Changing a nanobody against RaiA, side chain by side chain

The target is the ribosome-associated translation inhibitor RaiA from Flavobacteriaceae: MDVNFNYVHVKASSRLEEMTKDKLNKLKERYDFLVAAEVFFKTENSSSNEKGRICEIKLSLPGPLIFAASNQENFDQAINKCVSEVRSQLQKRKEKMMSHT

The starting binder is a nanobody: EVQLVESGGGVVQPGGSLRLSCAASGFISSLDSMYWYRQAAGIERELIAAIYGGGSTYYVDSVKGRFTISRDNSENTMYLQMNSLRAEDTGLYYCARLSSRGSGSSGGGSEASWGQGTLVTVSS

Predicted complex (target, then binder):
Amino acid sequence: MDVNFNYVHVKASSRLEEMTKDKLNKLKERYDFLVAAEVFFKTENSSSNEKGRICEIKLSLPGPLIFAASNQENFDQAINKCVSEVRSQLQKRKEKMMSHT
Amino acid sequence: EVQLVESGGGVVQPGGSLRLSCAASGFISSLDSMYWYRQAAGIERELIAAIYGGGSTYYVDSVKGRFTISRDNSENTMYLQMNSLRAEDTGLYYCARLSSRGSGSSGGGSEASWGQGTLVTVSS
Repeated sequence: MDVNFNYVHVKASSRLEEMTKDKLNKLKERYDFLVAAEVFFKTENSSSNEKGRICEIKLSLPGPLIFAASNQENFDQAINKCVSEVRSQLQKRKEKMMSHT
Repeated sequence: EVQLVESGGGVVQPGGSLRLSCAASGFISSLDSMYWYRQAAGIERELIAAIYGGGSTYYVDSVKGRFTISRDNSENTMYLQMNSLRAEDTGLYYCARLSSRGSGSSGGGSEASWGQGTLVTVSS
């Protein structure tokens, strides 16, 4: 599937892109109605937390648009959390389609 | 909250051209993703084009080479240039926006902003 990456105050990383593409392509295998994805990697300075690695995933579907964001201690965790969130929304969409609603 | 208003729809003959506009009532960040959907009668609306925060674009195969999405961030406006229109392009055209969430945001579930739609009719 088409995946577009954006970096906000983060140096581009082929490792993060490959990890994310692999996970999203696996979602595409189960949820074949997925059309496209846009992924952001951002940083935030926070003196109150050790977090600050942000992943955002925007998924395009035929009907709705799906969004997840996660702020974690590292991008690997942020990616995993975002993928988990969009997978949950995709499953709900698939169940709604099968229930004929 | 940002409200979106589409304009530029109308009746054209096959082979004709139209330019749709999507004007926002407020600030649109260059990082926001913006989309064009269309809905023919009796079916669920379909994504036809997107312009992403980095400037990359997406087009569904049926409109590649005929439609061009663009944006003018200084005017908070997105456009869809439609050329070589066909009868199957007839439908209600919606624009949509997904903003990037700010720092500290976590979790899932998001609502896009949608316009009310502008009607495009291609008939001979």

The site lies mostly on the target's beta strands, where charged E38, K42, E56 and K58 mix with hydrophobic V8, V35, F40, L65 and F67. All structures and binding outcomes here are computed, not measured.

Numbering runs sequentially along each chain, with no antibody scheme. Residues belong to the binder unless marked as the target's, and CDR1, CDR2 and CDR3 are its binding loops. Each mutant is built on, and compared with, the best design so far, called the working design.

Q: Is L31I+S110G positive, negative or null for affinity?

A: Negative, by prediction. It moves a side-chain branch closer to the CDR1 backbone and removes a hydroxyl from CDR3. Neither the start nor the mutant can be placed reliably on the target, so contacts offer no explanation.

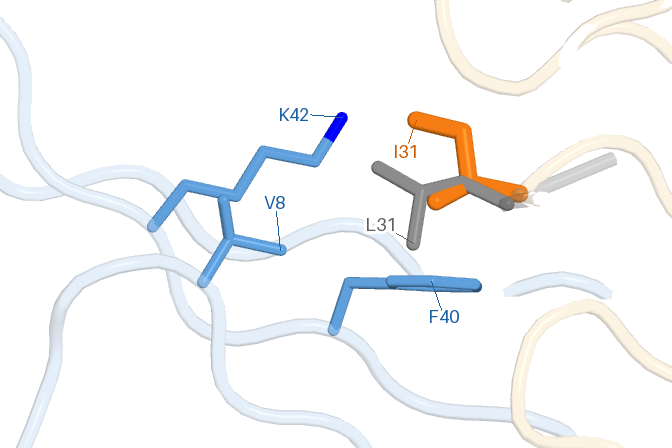
L31I near target V8, F40 and K42, with the old side chain gray, the new one orange and target residues blue. The close-ups each come from a single predicted structure, whose polar contacts are dashed; the description keeps to bonds found in a majority of the models.

Q: Would L31G hurt how the binder sticks?

A: Yes, it's predicted to hurt. Glycine strips away the hydrophobic side chain and may loosen CDR1, though there is no dependable pose to check that against.

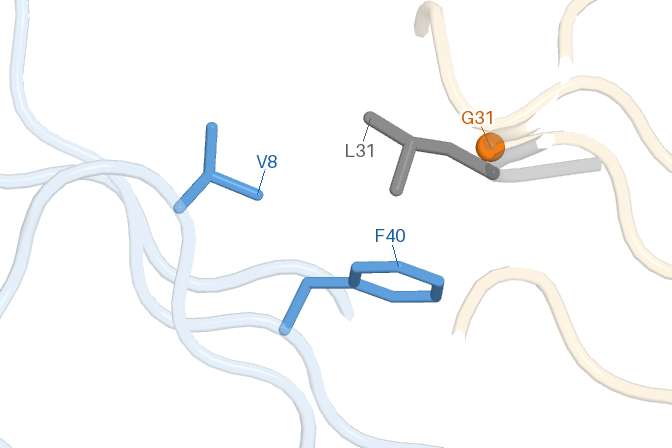
L31G beside target V8 and F40.

Q: Should Y58I+R101D count as a downgrade?

A: Yes, a predicted downgrade. CDR2 loses an aromatic ring while a CDR3 charge flips from positive to negative. The binding geometry remains uncertain, and either change could be responsible.

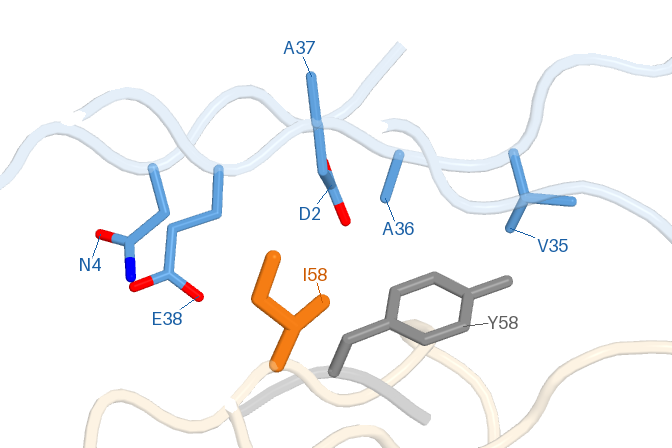
Y58I with target D2, N4, V35 and E38.

Q: What happens to binding with Y58L?

A: It is expected to improve. The binder now takes a credible pose, with L58 in CDR2 resting against target D2. A smaller, nonpolar side chain may fit here more easily than tyrosine. This becomes the working design.

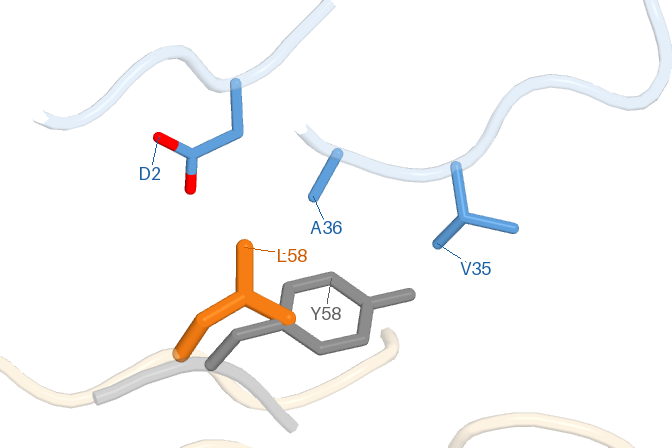
Y58L near target D2, V35 and A36.

Q: How does G104A rate: positive, negative or null?

A: Negative, the prediction says. G104 in CDR3 only grazes target N71, yet with alanine the pose becomes uncertain. The loop may need glycine's backbone freedom.

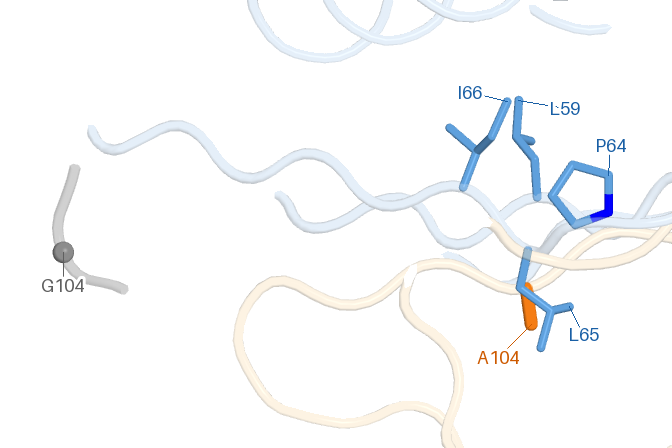
G104A laid onto the earlier design's pose, with target L59, P64, L65 and I66.

Q: Would G53A+G54N hurt binding?

A: No, it's predicted to help, and both CDR2 changes are carried forward. G53 only brushes target E38, whereas A53 makes a backbone hydrogen bond to it and sits against target F40. Position 54 stays peripheral, skimming target N6 and now N4 too. Elsewhere, L31 gains packing with target F40 and a backbone hydrogen bond to target K58, and L58 meets target V35. The pair seems to seat the binder better, but this mutant cannot divide the credit.

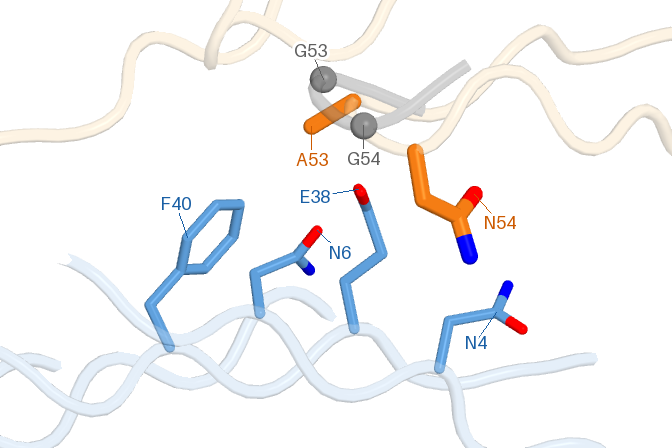
G53A+G54N with target N4, N6, E38 and F40.

Q: Is L31S+L98H a step down from the working design?

A: Yes, a large predicted drop. L31 in CDR1 lies against target V8 and F40, and L98 in CDR3 against target K58, L65 and F67. Each also has a backbone hydrogen bond to target K58. The mutant has no reliable pose, plausibly because polar side chains suit these greasy patches poorly, though the changes cannot be separated.

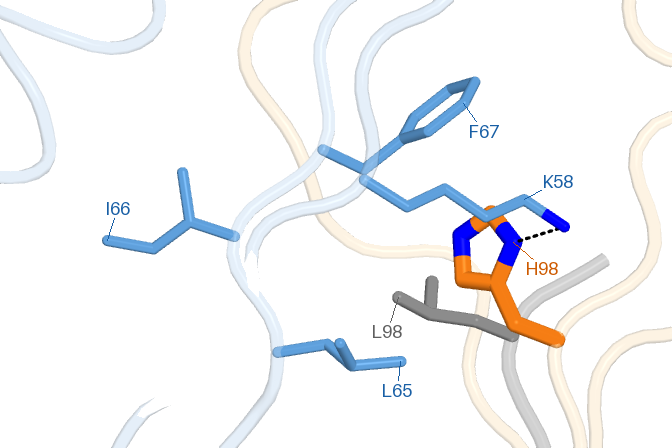
L98H among target K58, L65, I66 and F67.

Q: What does S103T do to binding?

A: Little; the prediction is roughly unchanged. S103 in CDR3 hydrogen-bonds to target E44 through backbone and side chain, while threonine hardly reaches it. Those bonds may be worth little because water can replace them. Serine stays.

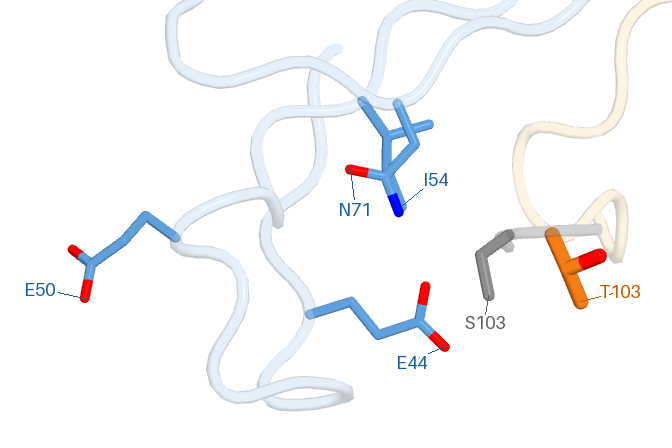
S103T near target E44, E50, I54 and N71.

Q: Is Y52T+G108N positive, negative or null?

A: Most likely null, as modelled. In CDR2, threonine keeps tyrosine's packing against target E38 but loses its hydrogen bond to target S60. Position 108 in CDR3 only skims the target either way. S33 gains packing with target K58 and Y35 a hydrogen bond to target E38, while L31 leaves target F40 and A53 loses its backbone bond. The trades may cancel, and neither change is kept.

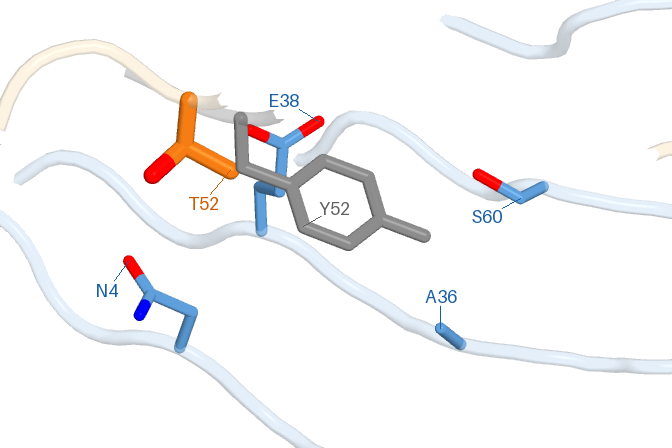
Y52T with target N4, A36, E38 and S60.

Q: Would A53L+L58F weaken the binder's hold?

A: Yes, it's predicted to hurt badly. A53 fits against target E38 and F40, and L58 against target V35. Enlarging both leaves no trustworthy pose, which suggests crowding at one or both CDR2 positions.

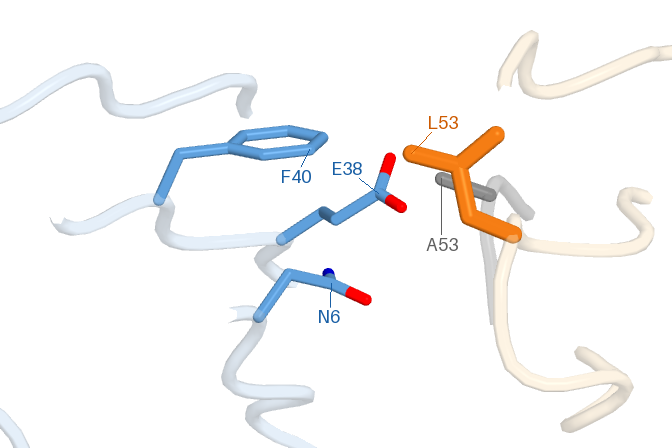
A53L beside target N6, E38 and F40.

Q: Should we consider S33Y+N54Q a downgrade?

A: Yes, a severe one in the prediction, and the pose becomes uncertain. S33 in CDR1 hydrogen-bonds to target E38 and K58, while N54 only brushes target N4 and N6. A bulky ring in serine's place is the likelier cause, but it is not tested alone.

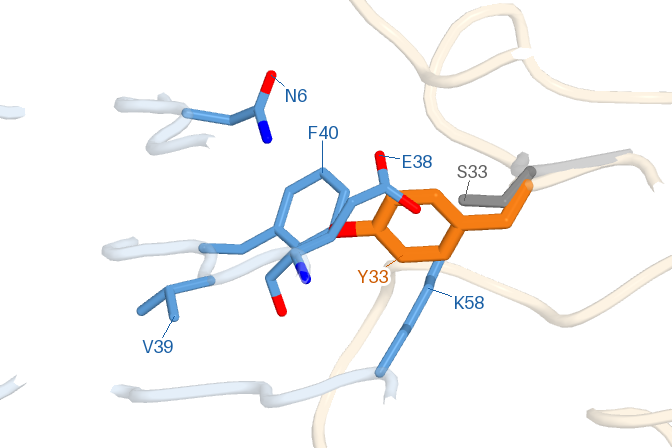
S33Y laid onto the earlier design's pose, with target N6, E38, F40 and K58.

Q: What happens if we go with R101F?

A: Predicted binding improves. R101 in CDR3 has a backbone hydrogen bond to target K42; phenylalanine instead makes one to target E56 and packs against it. Framework L47 gains contact with target S60, while S100 loses a hydrogen bond to target E56. A neutral ring may suit the neighbourhood of a lysine better than another positive charge. F101 joins the working design.

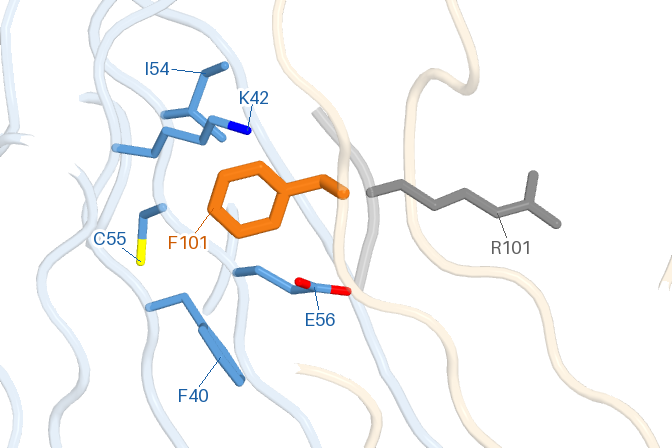
R101F with target F40, K42, I54 and E56.

Q: Is L98W positive, negative or null for affinity?

A: Strongly negative, by prediction. Leucine nestles against target K58, L65 and F67, whereas the tryptophan mutant cannot be placed with confidence. Tryptophan is hydrophobic too, so size or shape is the probable problem.

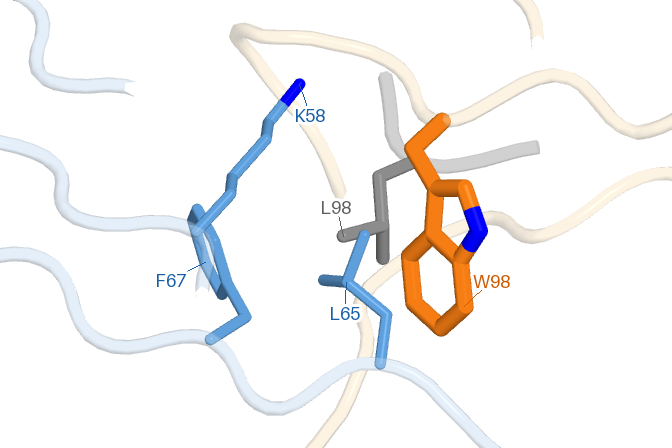
L98W among target K58, L65 and F67.

Q: Would Y35L hurt binding?

A: Yes, it's predicted to hurt a great deal. Y35 in CDR1 leans on target L65, while leucine loses that contact and merely grazes target S60. The ring's reach and flat face appear to matter.

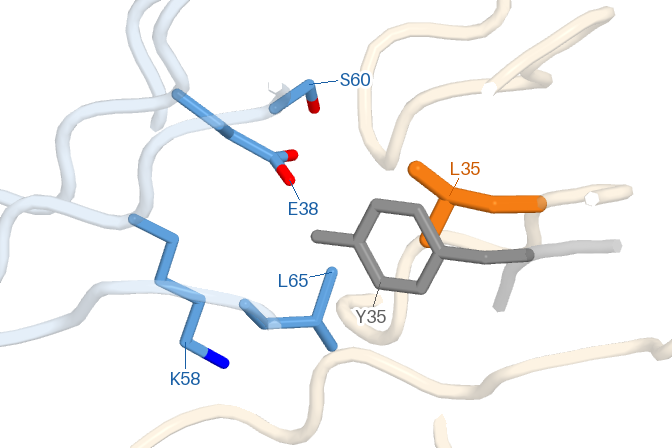
Y35L near target E38, K58, S60 and L65.

Q: Is A53G a downgrade from the working design?

A: Yes, a large predicted one. The backbone bond to target E38 survives, but packing against target F40 goes, as does L31's backbone bond to target K58. New contacts of Y52 with target N4 and L58 with target A36 do not compensate. This isolates half of the earlier G53A+G54N pair and suggests that alanine's methyl group matters in its own right.

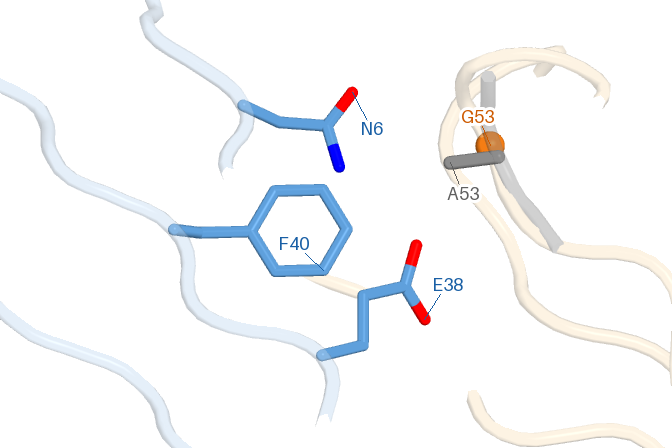
A53G beside target N6, E38 and F40.

Q: What happens to binding with S110F?

A: It is modelled as about the same. S110 in CDR3 hydrogen-bonds to target E56 and touches target F67. Phenylalanine gives up that bond and spreads over target E56, K58, F67, A68 and A69, while S99 gains a backbone bond to target K58. The wider contact may only repay the lost polar bond. Serine stays.

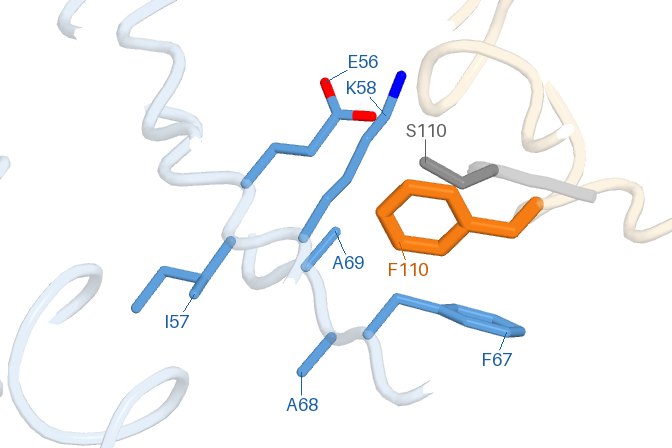
S110F with target E56, K58, F67 and A69.

Q: How does S100E rate: positive, negative or null?

A: Negative, as computed. This CDR3 position swaps a hydrogen bond to target K58 for a salt bridge with target K42. The new charge may be costly to pull from water, or be repelled by nearby target E56.

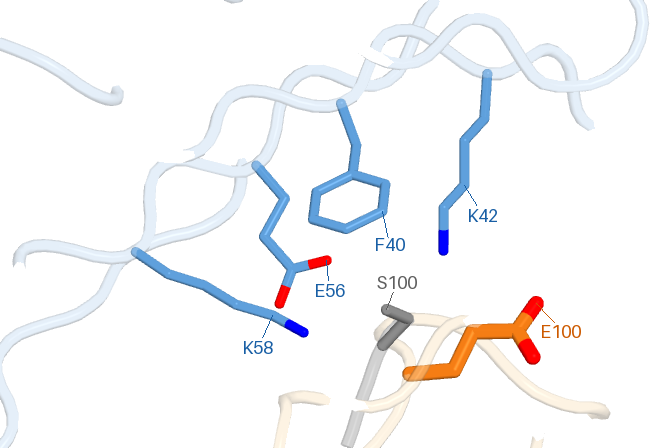
S100E near target F40, K42, E56 and K58.

Q: Would G102E hurt how the binder sticks?

A: No, it's expected to help, and it is kept. Neither residue at this CDR3 position makes lasting contact with the target, but S110 gains a backbone hydrogen bond to target E56. The benefit is presumably indirect, perhaps through loop shape.

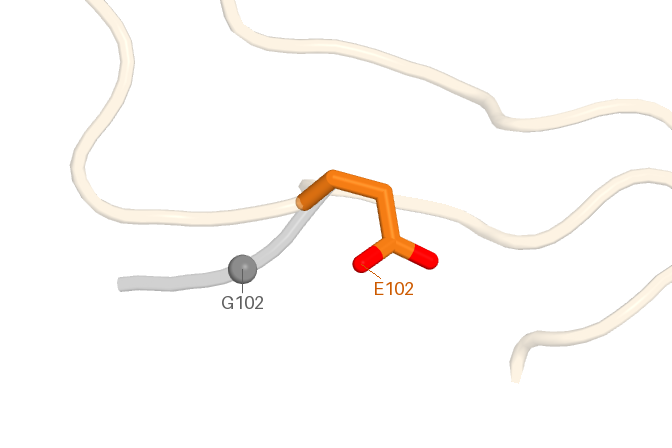
G102E, with the old binder laid onto the new pose and no target residue close enough to draw.

Q: Should S99M count as a downgrade?

A: Yes, a predicted downgrade. Serine and methionine alike only brush target E56 and K58, but S110 loses its backbone bond to target E56. The longer side chain may disturb how CDR3 sits.

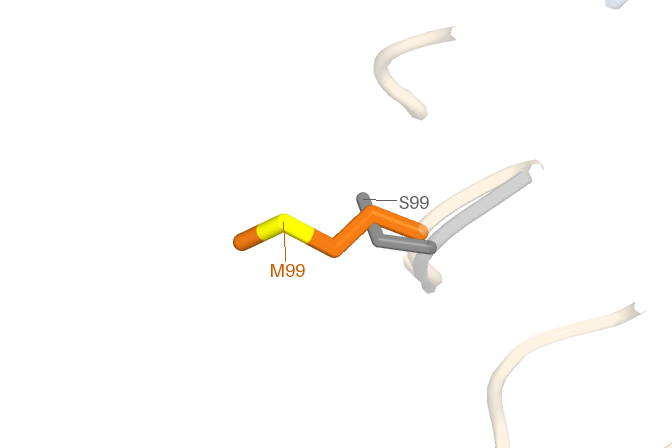
S99M, with no target residue close enough to draw.

The best design carries G53A+G54N+Y58L+R101F+G102E. It is predicted to bind far better than the start, with a confidently modelled interface.

Its sequence is: EVQLVESGGGVVQPGGSLRLSCAASGFISSLDSMYWYRQAAGIERELIAAIYANGSTLYVDSVKGRFTISRDNSENTMYLQMNSLRAEDTGLYYCARLSSFESGSSGGGSEASWGQGTLVTVSS

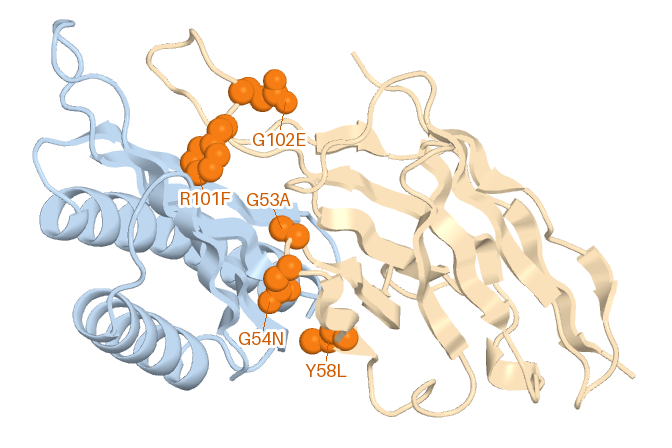
The final complex, with the target pale blue, the binder pale orange and side chains that differ from the start as orange spheres.

So what does RaiA want from a binder? The predictions favor well-sized hydrophobic side chains on its greasy patches. Around target L65 and F67, that means leucine at 98 and tyrosine at 35, supported by Y37, A112 and W114. Around target V8 and F40, it means leucine at 31, alanine at 53 and phenylalanine at 101, which in the final design also reaches target K42, I54 and E56. Leucine at 58 covers target V35.

For target E38, E56 and K58, the predictions favor hydrogen bonds from the backbone and from small serines at 33, 100 and 110, although 110 also tolerates phenylalanine. Glutamate is preferred to glycine at 102 despite making no steady contact. Framework E44 adds a salt bridge with target R93, which no mutant tests.

The predictions argue against extra bulk at 98 or 99, a negative charge at 100, trimming 31, 35 or 53, and alanine in place of G104. Large residues at 33 and 53 look risky too, though that evidence comes only from paired changes.